Side-chain recognition between a minibinder and a mycobacterial-order acyltransferase

The target is an acyltransferase from Mycobacteriales, possibly a single domain, with the sequence: MGQRVDGVVSDIERESTMGLLLKVLPLTRVIDIVNQQRYMKLCLGILKRSNVSVQGSPLWIAPSVYWDAKSPGIIEVQDQCVISEQVVFLTHDFSLDRYAKQHNLLEDSSFELVKESPVVISRYAFIGIRAVVLPGVTVGEGSIVGAGSVVTKDVPPGTVVAGNPAREVSTVSDYWDRRNGSFARKQKRK

The starting binder, 65 residues long, has the sequence: DLDDLLDLFDDEDDRSFVRFLYNVFDDEDATEDDILKAFFIFSIYYAFNDDDDDLIDVFFELAKR

A model of the two together, with the target as the first chain:
Amino acid sequence: MGQRVDGVVSDIERESTMGLLLKVLPLTRVIDIVNQQRYMKLCLGILKRSNVSVQGSPLWIAPSVYWDAKSPGIIEVQDQCVISEQVVFLTHDFSLDRYAKQHNLLEDSSFELVKESPVVISRYAFIGIRAVVLPGVTVGEGSIVGAGSVVTKDVPPGTVVAGNPAREVSTVSDYWDRRNGSFARKQKRK
Amino acid sequence: DLDDLLDLFDDEDDRSFVRFLYNVFDDEDATEDDILKAFFIFSIYYAFNDDDDDLIDVFFELAKR
């Protein structure tokens, strides 16, 4: 991490083309409607050239995902994962800066107190619509994050979590045994 | 450099589109709004074009500037 003494405003002024493209990923929804395969090529192309680390071939990443990715590789998404609409990945926590400033705990006001921690979405993980993943969380292989969940700590592999804060509901294996009969087999298009 | 990019394409429509992208990204006075418009136009062209990875690679090469 080099000298980044500039605040949020300075980052906006220095934003590269790749940073701009990451912000406009939601505009690629038009491509998704026309040709989902080509949308995924463009989406992964932008992500790979941004601060997001892409391993293998994620199966689907919705255009509406919010990426708090200010440092190289700070968010990693792995092979065959699915990330649904309006999922939020956070890697920054600025909250304690307010306490530090209120109590004059930093000697120079040009400094700020920020926690930056990585997020990893492991192979075959499914992240449900509008889930929020907090800084430092690894979502384990093959796990399922329920819609609208706030994931505050690591999700072990093969685990179904839901809620705010997210709690284990079952194993994915148990979930399969109880619920697979309610899922239809649908022929894969493309 | 433009000539090198154009050599990747035989189709006159593709070559014209690459020239359009080049002109936008080579323009020192291009605003963020100009870049966003070019990206949106590219997205539509790319969505309907059955072309290979060359077009998307060219876009990212130009956008790196």

The site is mostly helical. Target residues Met18, Leu20, Leu21, Val24, Ile31, Val34, Leu42 and Ile46 form a hydrophobic surface, accompanied by the positively charged Arg38, Lys41 and Arg49. The binder meets it with its third and fourth helices and the loop between them. All structures and outcomes here are computed predictions, not measurements. Every change is made to the binder, and each design is compared with the baseline, the best design up to that point.

The first design changes Phe48 to Leu, Asp52 to Glu and Phe60 to Leu. Phe48 rests on target Val34, Asp52 grazes Arg38, and Phe60 covers Met18, Leu42, Gly45, Ile46 and Arg49. Relative to the baseline, this design is predicted to bind far worse. No reliable bound arrangement emerges. Losing the broad ring of Phe60 is a plausible cause, though the three changes cannot be separated.

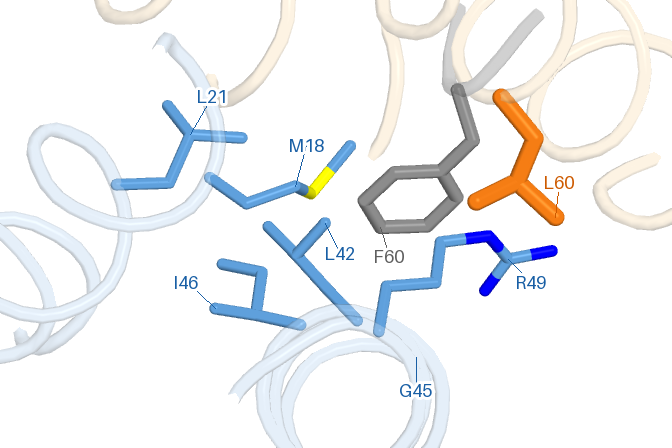
Phe60 to Leu near target Met18, Leu42, Ile46 and Arg49, with the old side chain gray, the new one orange and target residues blue. These views use one predicted model apiece and draw its polar contacts as dashes; a bond that most other predictions lack is treated as absent in the text.

The next design changes Ser43, which lies against target Ile31 in the middle of the third helix, to Leu. Its predicted affinity is lower than the baseline's, and its placement is uncertain. Leucine suits hydrophobic surroundings, but there may be too little room for it here.

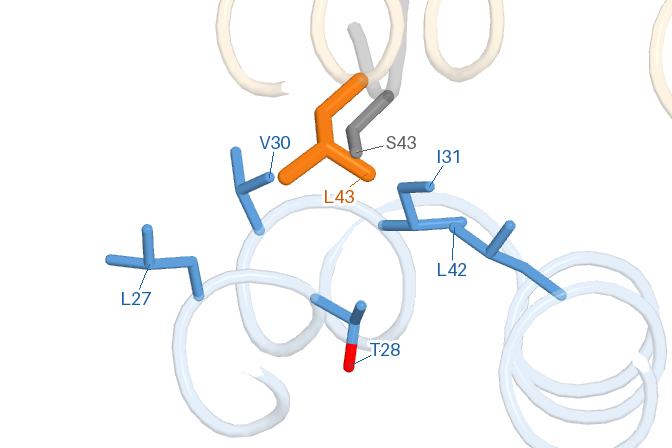
Ser43 to Leu near target Leu27, Thr28 and Ile31.

Phe40, on the same helix but without a lasting target contact, changes to Ile. In a word, the prediction is neutral. Ile40 reaches target Leu27, and the backbone of binder Asp50 gains a hydrogen bond to Arg38. Additional contacts evidently need not improve a design.

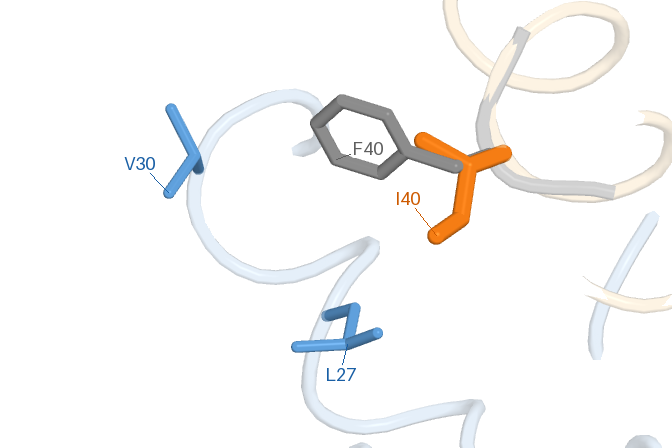
Phe40 to Ile near target Leu27 and Val30.

Asp29, in a binder loop that stays clear of the target, changes to Glu. Relative to the baseline, modelled binding is about the same. Glu29 keeps the charge and likewise finds no partner.

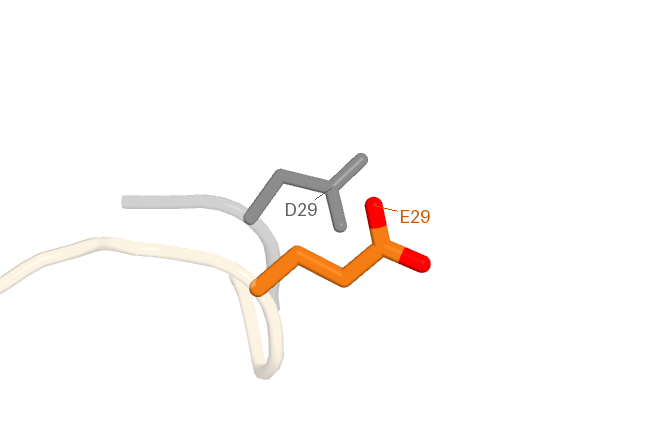
Asp29 to Glu, with no target residue close enough to draw.

Phe40 changes to Leu and Asn49 to Gln. Phe40 has no regular partner, while the loop residue Asn49 hydrogen-bonds through its backbone to target Arg38. The computed affinity seems unchanged. Leu40 meets target Leu27 and binder Ser43 meets Thr28, but Tyr46 loses its backbone bond to Arg38. Gln49 keeps its own, as suits an interaction made by the main chain.

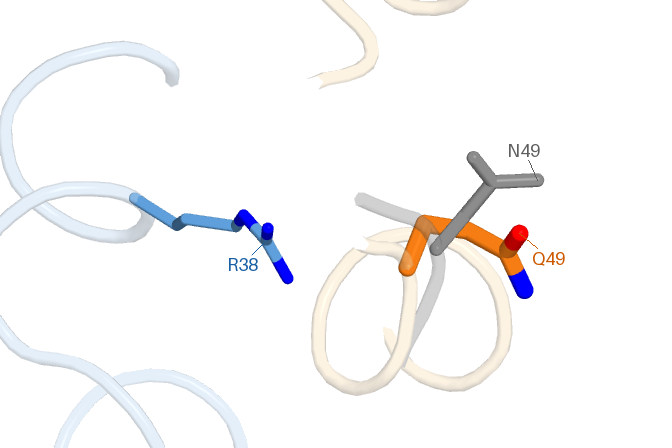
Asn49 to Gln beside target Arg38.

Ala47 changes to Val and Lys64 to Met. Ala47 sits against target Ile31 and Val34, whereas Lys64, late in the fourth helix, holds no persistent contact. The predicted effect is neutral. Val47 keeps both neighbors, and Met64 reaches target Met18 and Arg49. Position 47 appears to tolerate a slightly larger nonpolar group.

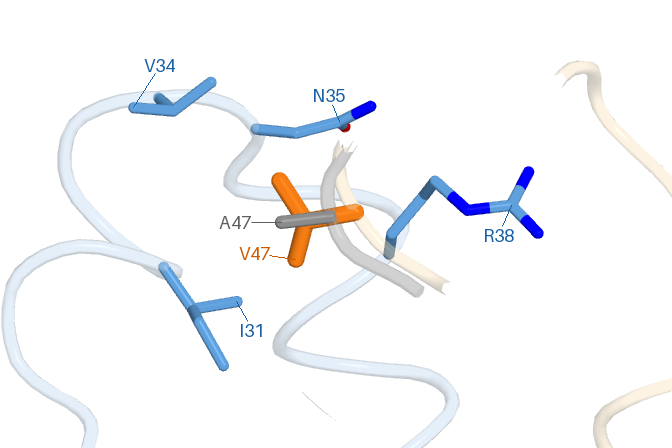
Ala47 to Val near target Ile31, Val34 and Arg38.

Another design changes Ala47 to Asp, Asn49 to Arg and Asp53 to Val. Ala47 touches target Ile31 and Val34, Asn49 bonds to Arg38, and Asp53 forms a salt bridge with Lys41. Against the baseline, predicted binding is far worse, with no dependable docking. Each change could contribute: a carboxylate faces hydrocarbon, an arginine approaches a like charge, and the salt bridge loses its acid.

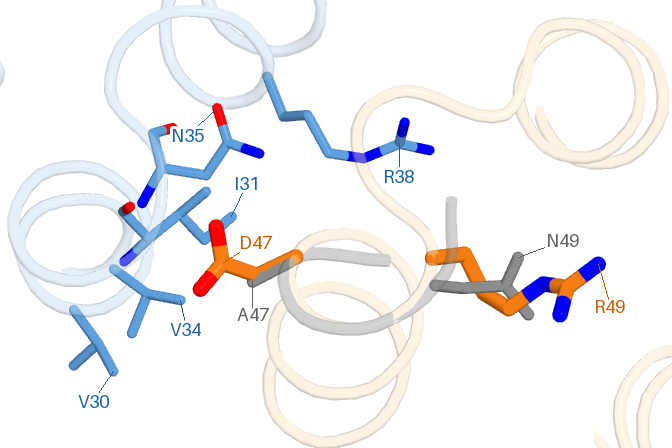
Ala47 to Asp and Asn49 to Arg near target Ile31, Val34 and Arg38.

Ala47 changes to Glu and Asp57 to Val. The alanine adjoins target Ile31 and Val34, and Asp57 only brushes Arg49. The expected affinity is much lower, and the binder finds no settled position. The cost of stripping water from a charge at position 47 may be responsible, although removing an acid near target Arg49 could also matter.

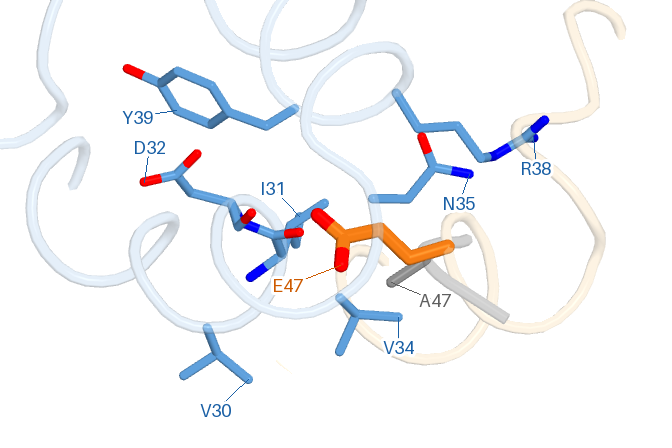
Ala47 to Glu near target Ile31, Val34 and Arg38.

Ile35 changes to Glu and Arg65 to His. Ile35, in the third helix, lightly touches target Leu20, and the terminal Arg65 has no stable partner. The prediction, in short, is far worse, and no trustworthy complex results. Such sparse contacts hardly explain the drop. Glu35 might disturb the hydrophobic edge of the interface or the binder's own fold.

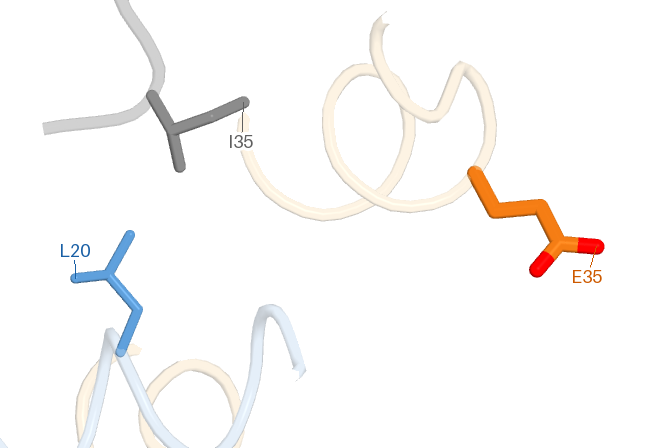
Ile35 to Glu beside target Leu20.

Phe59, which leans on target Leu21 from the fourth helix, changes to Met. Relative to the baseline, this design is predicted to bind far worse and cannot be placed with confidence. Since the change stands alone, hydrophobicity seems insufficient here. A rigid, flat ring may support the interface or the binder's core in a way that flexible methionine cannot.

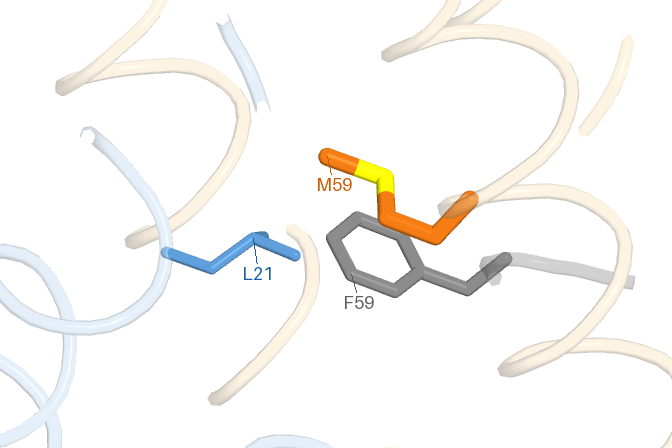
Phe59 to Met beside target Leu21.

Phe40 changes to Arg, Asp51 to Thr and Asp53 to Leu. Phe40 lacks a consistent contact, Asp51 skims target Arg38, and Asp53 pairs with Lys41. The modelled affinity is lower, and the bound geometry is unresolved. All three changes make the binder less negative, which probably suits this basic site poorly.

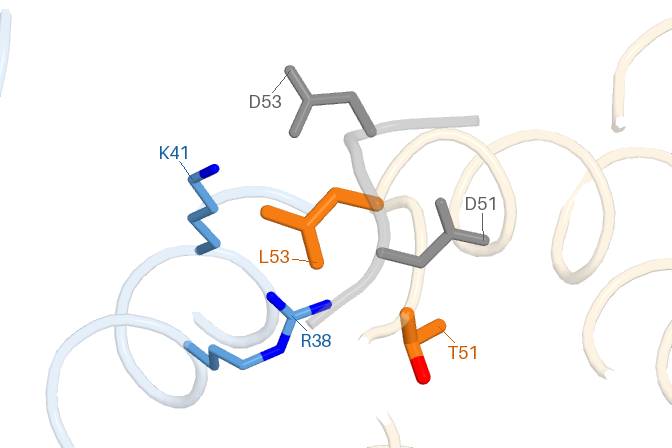
Asp53 to Leu and Asp51 to Thr near target Arg38 and Lys41.

Leu36 and Ala47 both change to Trp. Leu36 contacts target Leu20 and Val24, and Ala47 contacts Ile31 and Val34. The computed verdict is far worse, without a credible binding mode. Either bulky indole ring, or both, could hold the third helix away from the target.

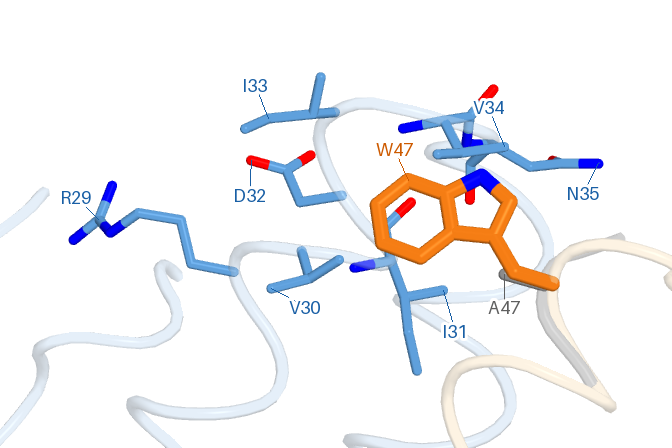
Ala47 to Trp near target Val30, Ile31 and Val34.

Leu36 changes to Val and Ile56 to Leu. Leu36 lies on target Leu20 and Val24, and Ile56 on Lys41 and Leu42. Compared with the baseline, this design is predicted to bind better, and it becomes the new baseline. Both positions keep their partners, while binder Phe39 gains target Leu25, Phe40 gains Leu27 and Ser43 gains Thr28. The pair may let the third helix settle more closely, though neither change can be credited alone.

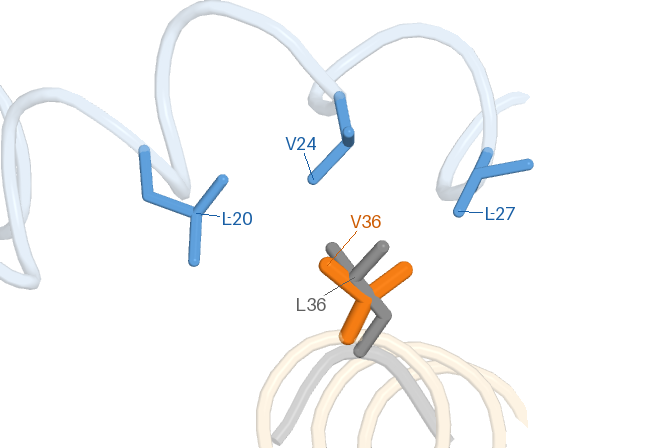
Leu36 to Val near target Leu20, Val24 and Leu27.

Phe39 changes to Gln and Tyr46 to Leu. Phe39 nestles among target Leu21, Val24, Leu25, Thr28, Leu42 and Ile46, while Tyr46 lies against Ile31 and Arg38 and bonds to the latter through its backbone. Predicted affinity is much lower, and no well-defined complex forms. A polar amide is probably a poor occupant of Phe39's hydrophobic pocket, and losing the tyrosine ring may add to the cost.

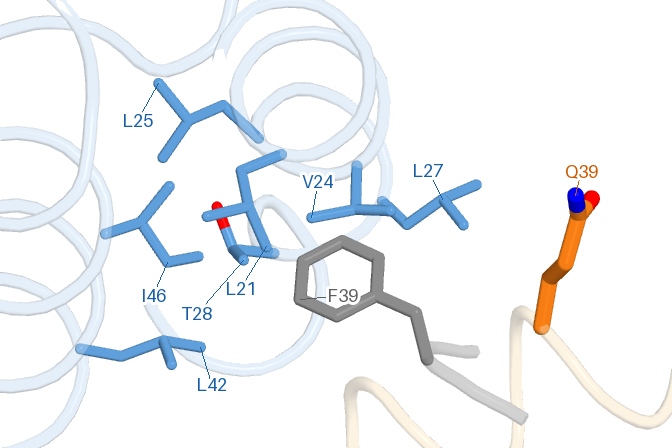
Phe39 to Gln among target Leu21, Val24, Leu25, Leu42 and Ile46.

Asp52, which just reaches target Arg38 from the start of the fourth helix, changes to Ala. In a word, the prediction is better, and the change is carried forward. Ala52 now sits against Arg38. The aspartate had no salt bridge to lose, and a small, helix-favoring residue may let the arginine lie closer.

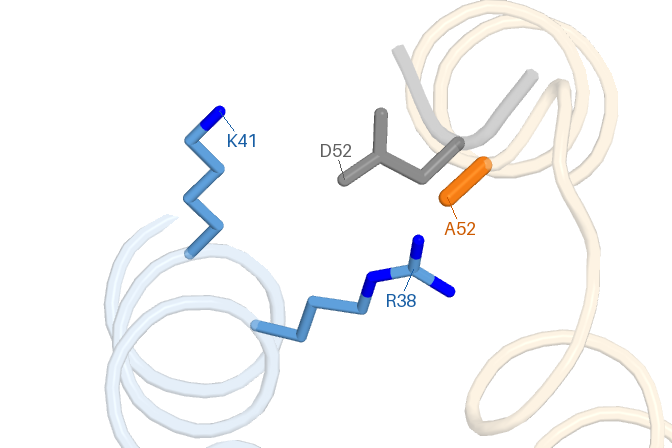
Asp52 to Ala near target Arg38 and Lys41.

Ser43, now touching target Thr28 and Ile31, changes to Leu on this newer baseline. Relative to it, modelled binding is far worse. Leu43 adds target Leu27 and Val30, and some other contacts appear, but binder Val36 loses Val24 and Phe39 loses Leu25 and Leu42. Leucine seems to act as a wedge, gaining neighbors while unseating Phe39, which fits its earlier result.

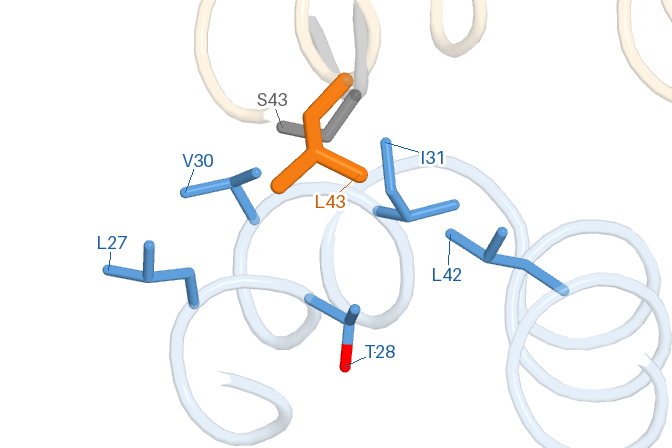
Ser43 to Leu near target Leu27, Thr28, Val30 and Ile31.

Tyr45, a third-helix residue without a sustained target contact, changes to His. The expected affinity is about the same. His45 also stays clear of the target, and a new contact between binder Phe42 and target Leu42 brings no evident benefit.

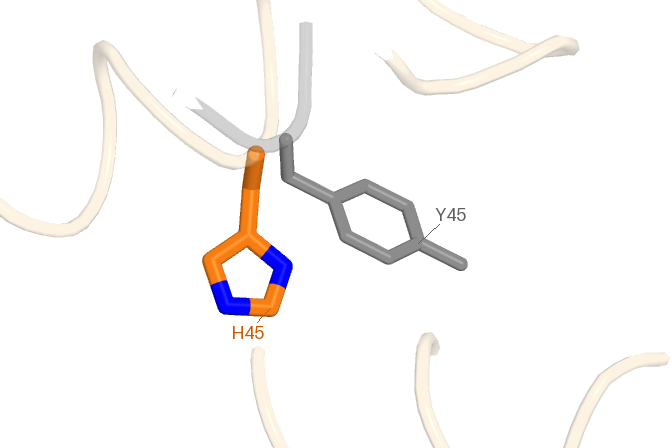
Tyr45 to His, with no target residue close enough to draw.

Asn49 changes to Thr, Glu61 to Thr and Lys64 to Glu. Asn49 makes its backbone bond to target Arg38, and the other two have no regular partners. The predicted outcome is better, and all three changes are kept. Thr49 preserves the bond, Thr61 remains free, and Glu64 lies along target Arg49 and forms a salt bridge with it. That charge pairing is an attractive explanation, since methionine reached the same arginine without a gain, but it is not tested alone.

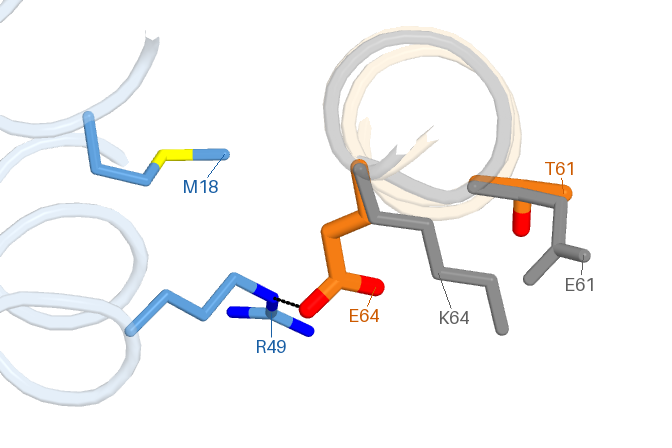
Lys64 to Glu and Glu61 to Thr, with target Met18 and Arg49.

This is the best design overall, carrying Val36, Thr49, Ala52, Leu56, Thr61 and Glu64. It is predicted to bind far better than the starting binder, with a confidently modelled interface. Its sequence is: DLDDLLDLFDDEDDRSFVRFLYNVFDDEDATEDDIVKAFFIFSIYYAFTDDADDLLDVFFTLAER

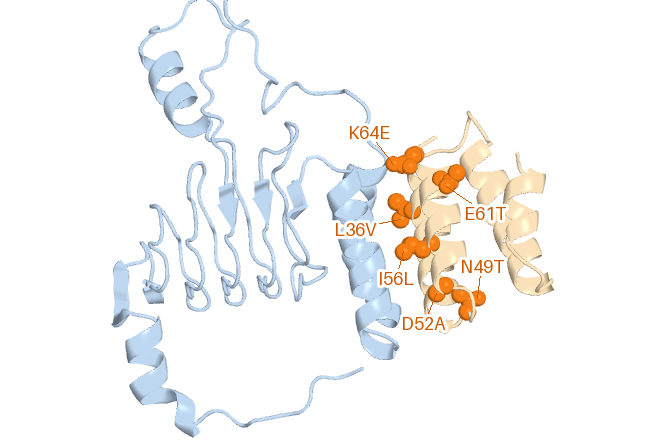
The final complex, with the target pale blue, the binder pale orange and side chains that differ from the start as orange spheres.

For this target, the predictions favor an aromatic center: binder Phe39 in the pocket around target Leu21, Val24 and Leu42, Phe59 on Leu21, Phe60 across Met18 and Ile46, and Tyr46 beside Ile31 and Arg38. Of these, only Phe59 is tested alone. Around them, the preferred design has aliphatic residues at binder positions 35, 36 and 56, and small ones at 43, 47 and 52.

At the basic rim, the predictions favor acids placed to form salt bridges, binder Asp53 with target Lys41 and Glu64 with Arg49. Target Arg38 is served by backbone hydrogen bonds and a neighboring alanine. They disfavor leucine at binder position 43 and methionine at 59. Less certainly, because the changes come in groups, they disfavor charge at 35 or 47, tryptophan at 36 or 47, a polar residue at 39 and loss of the acid at 53.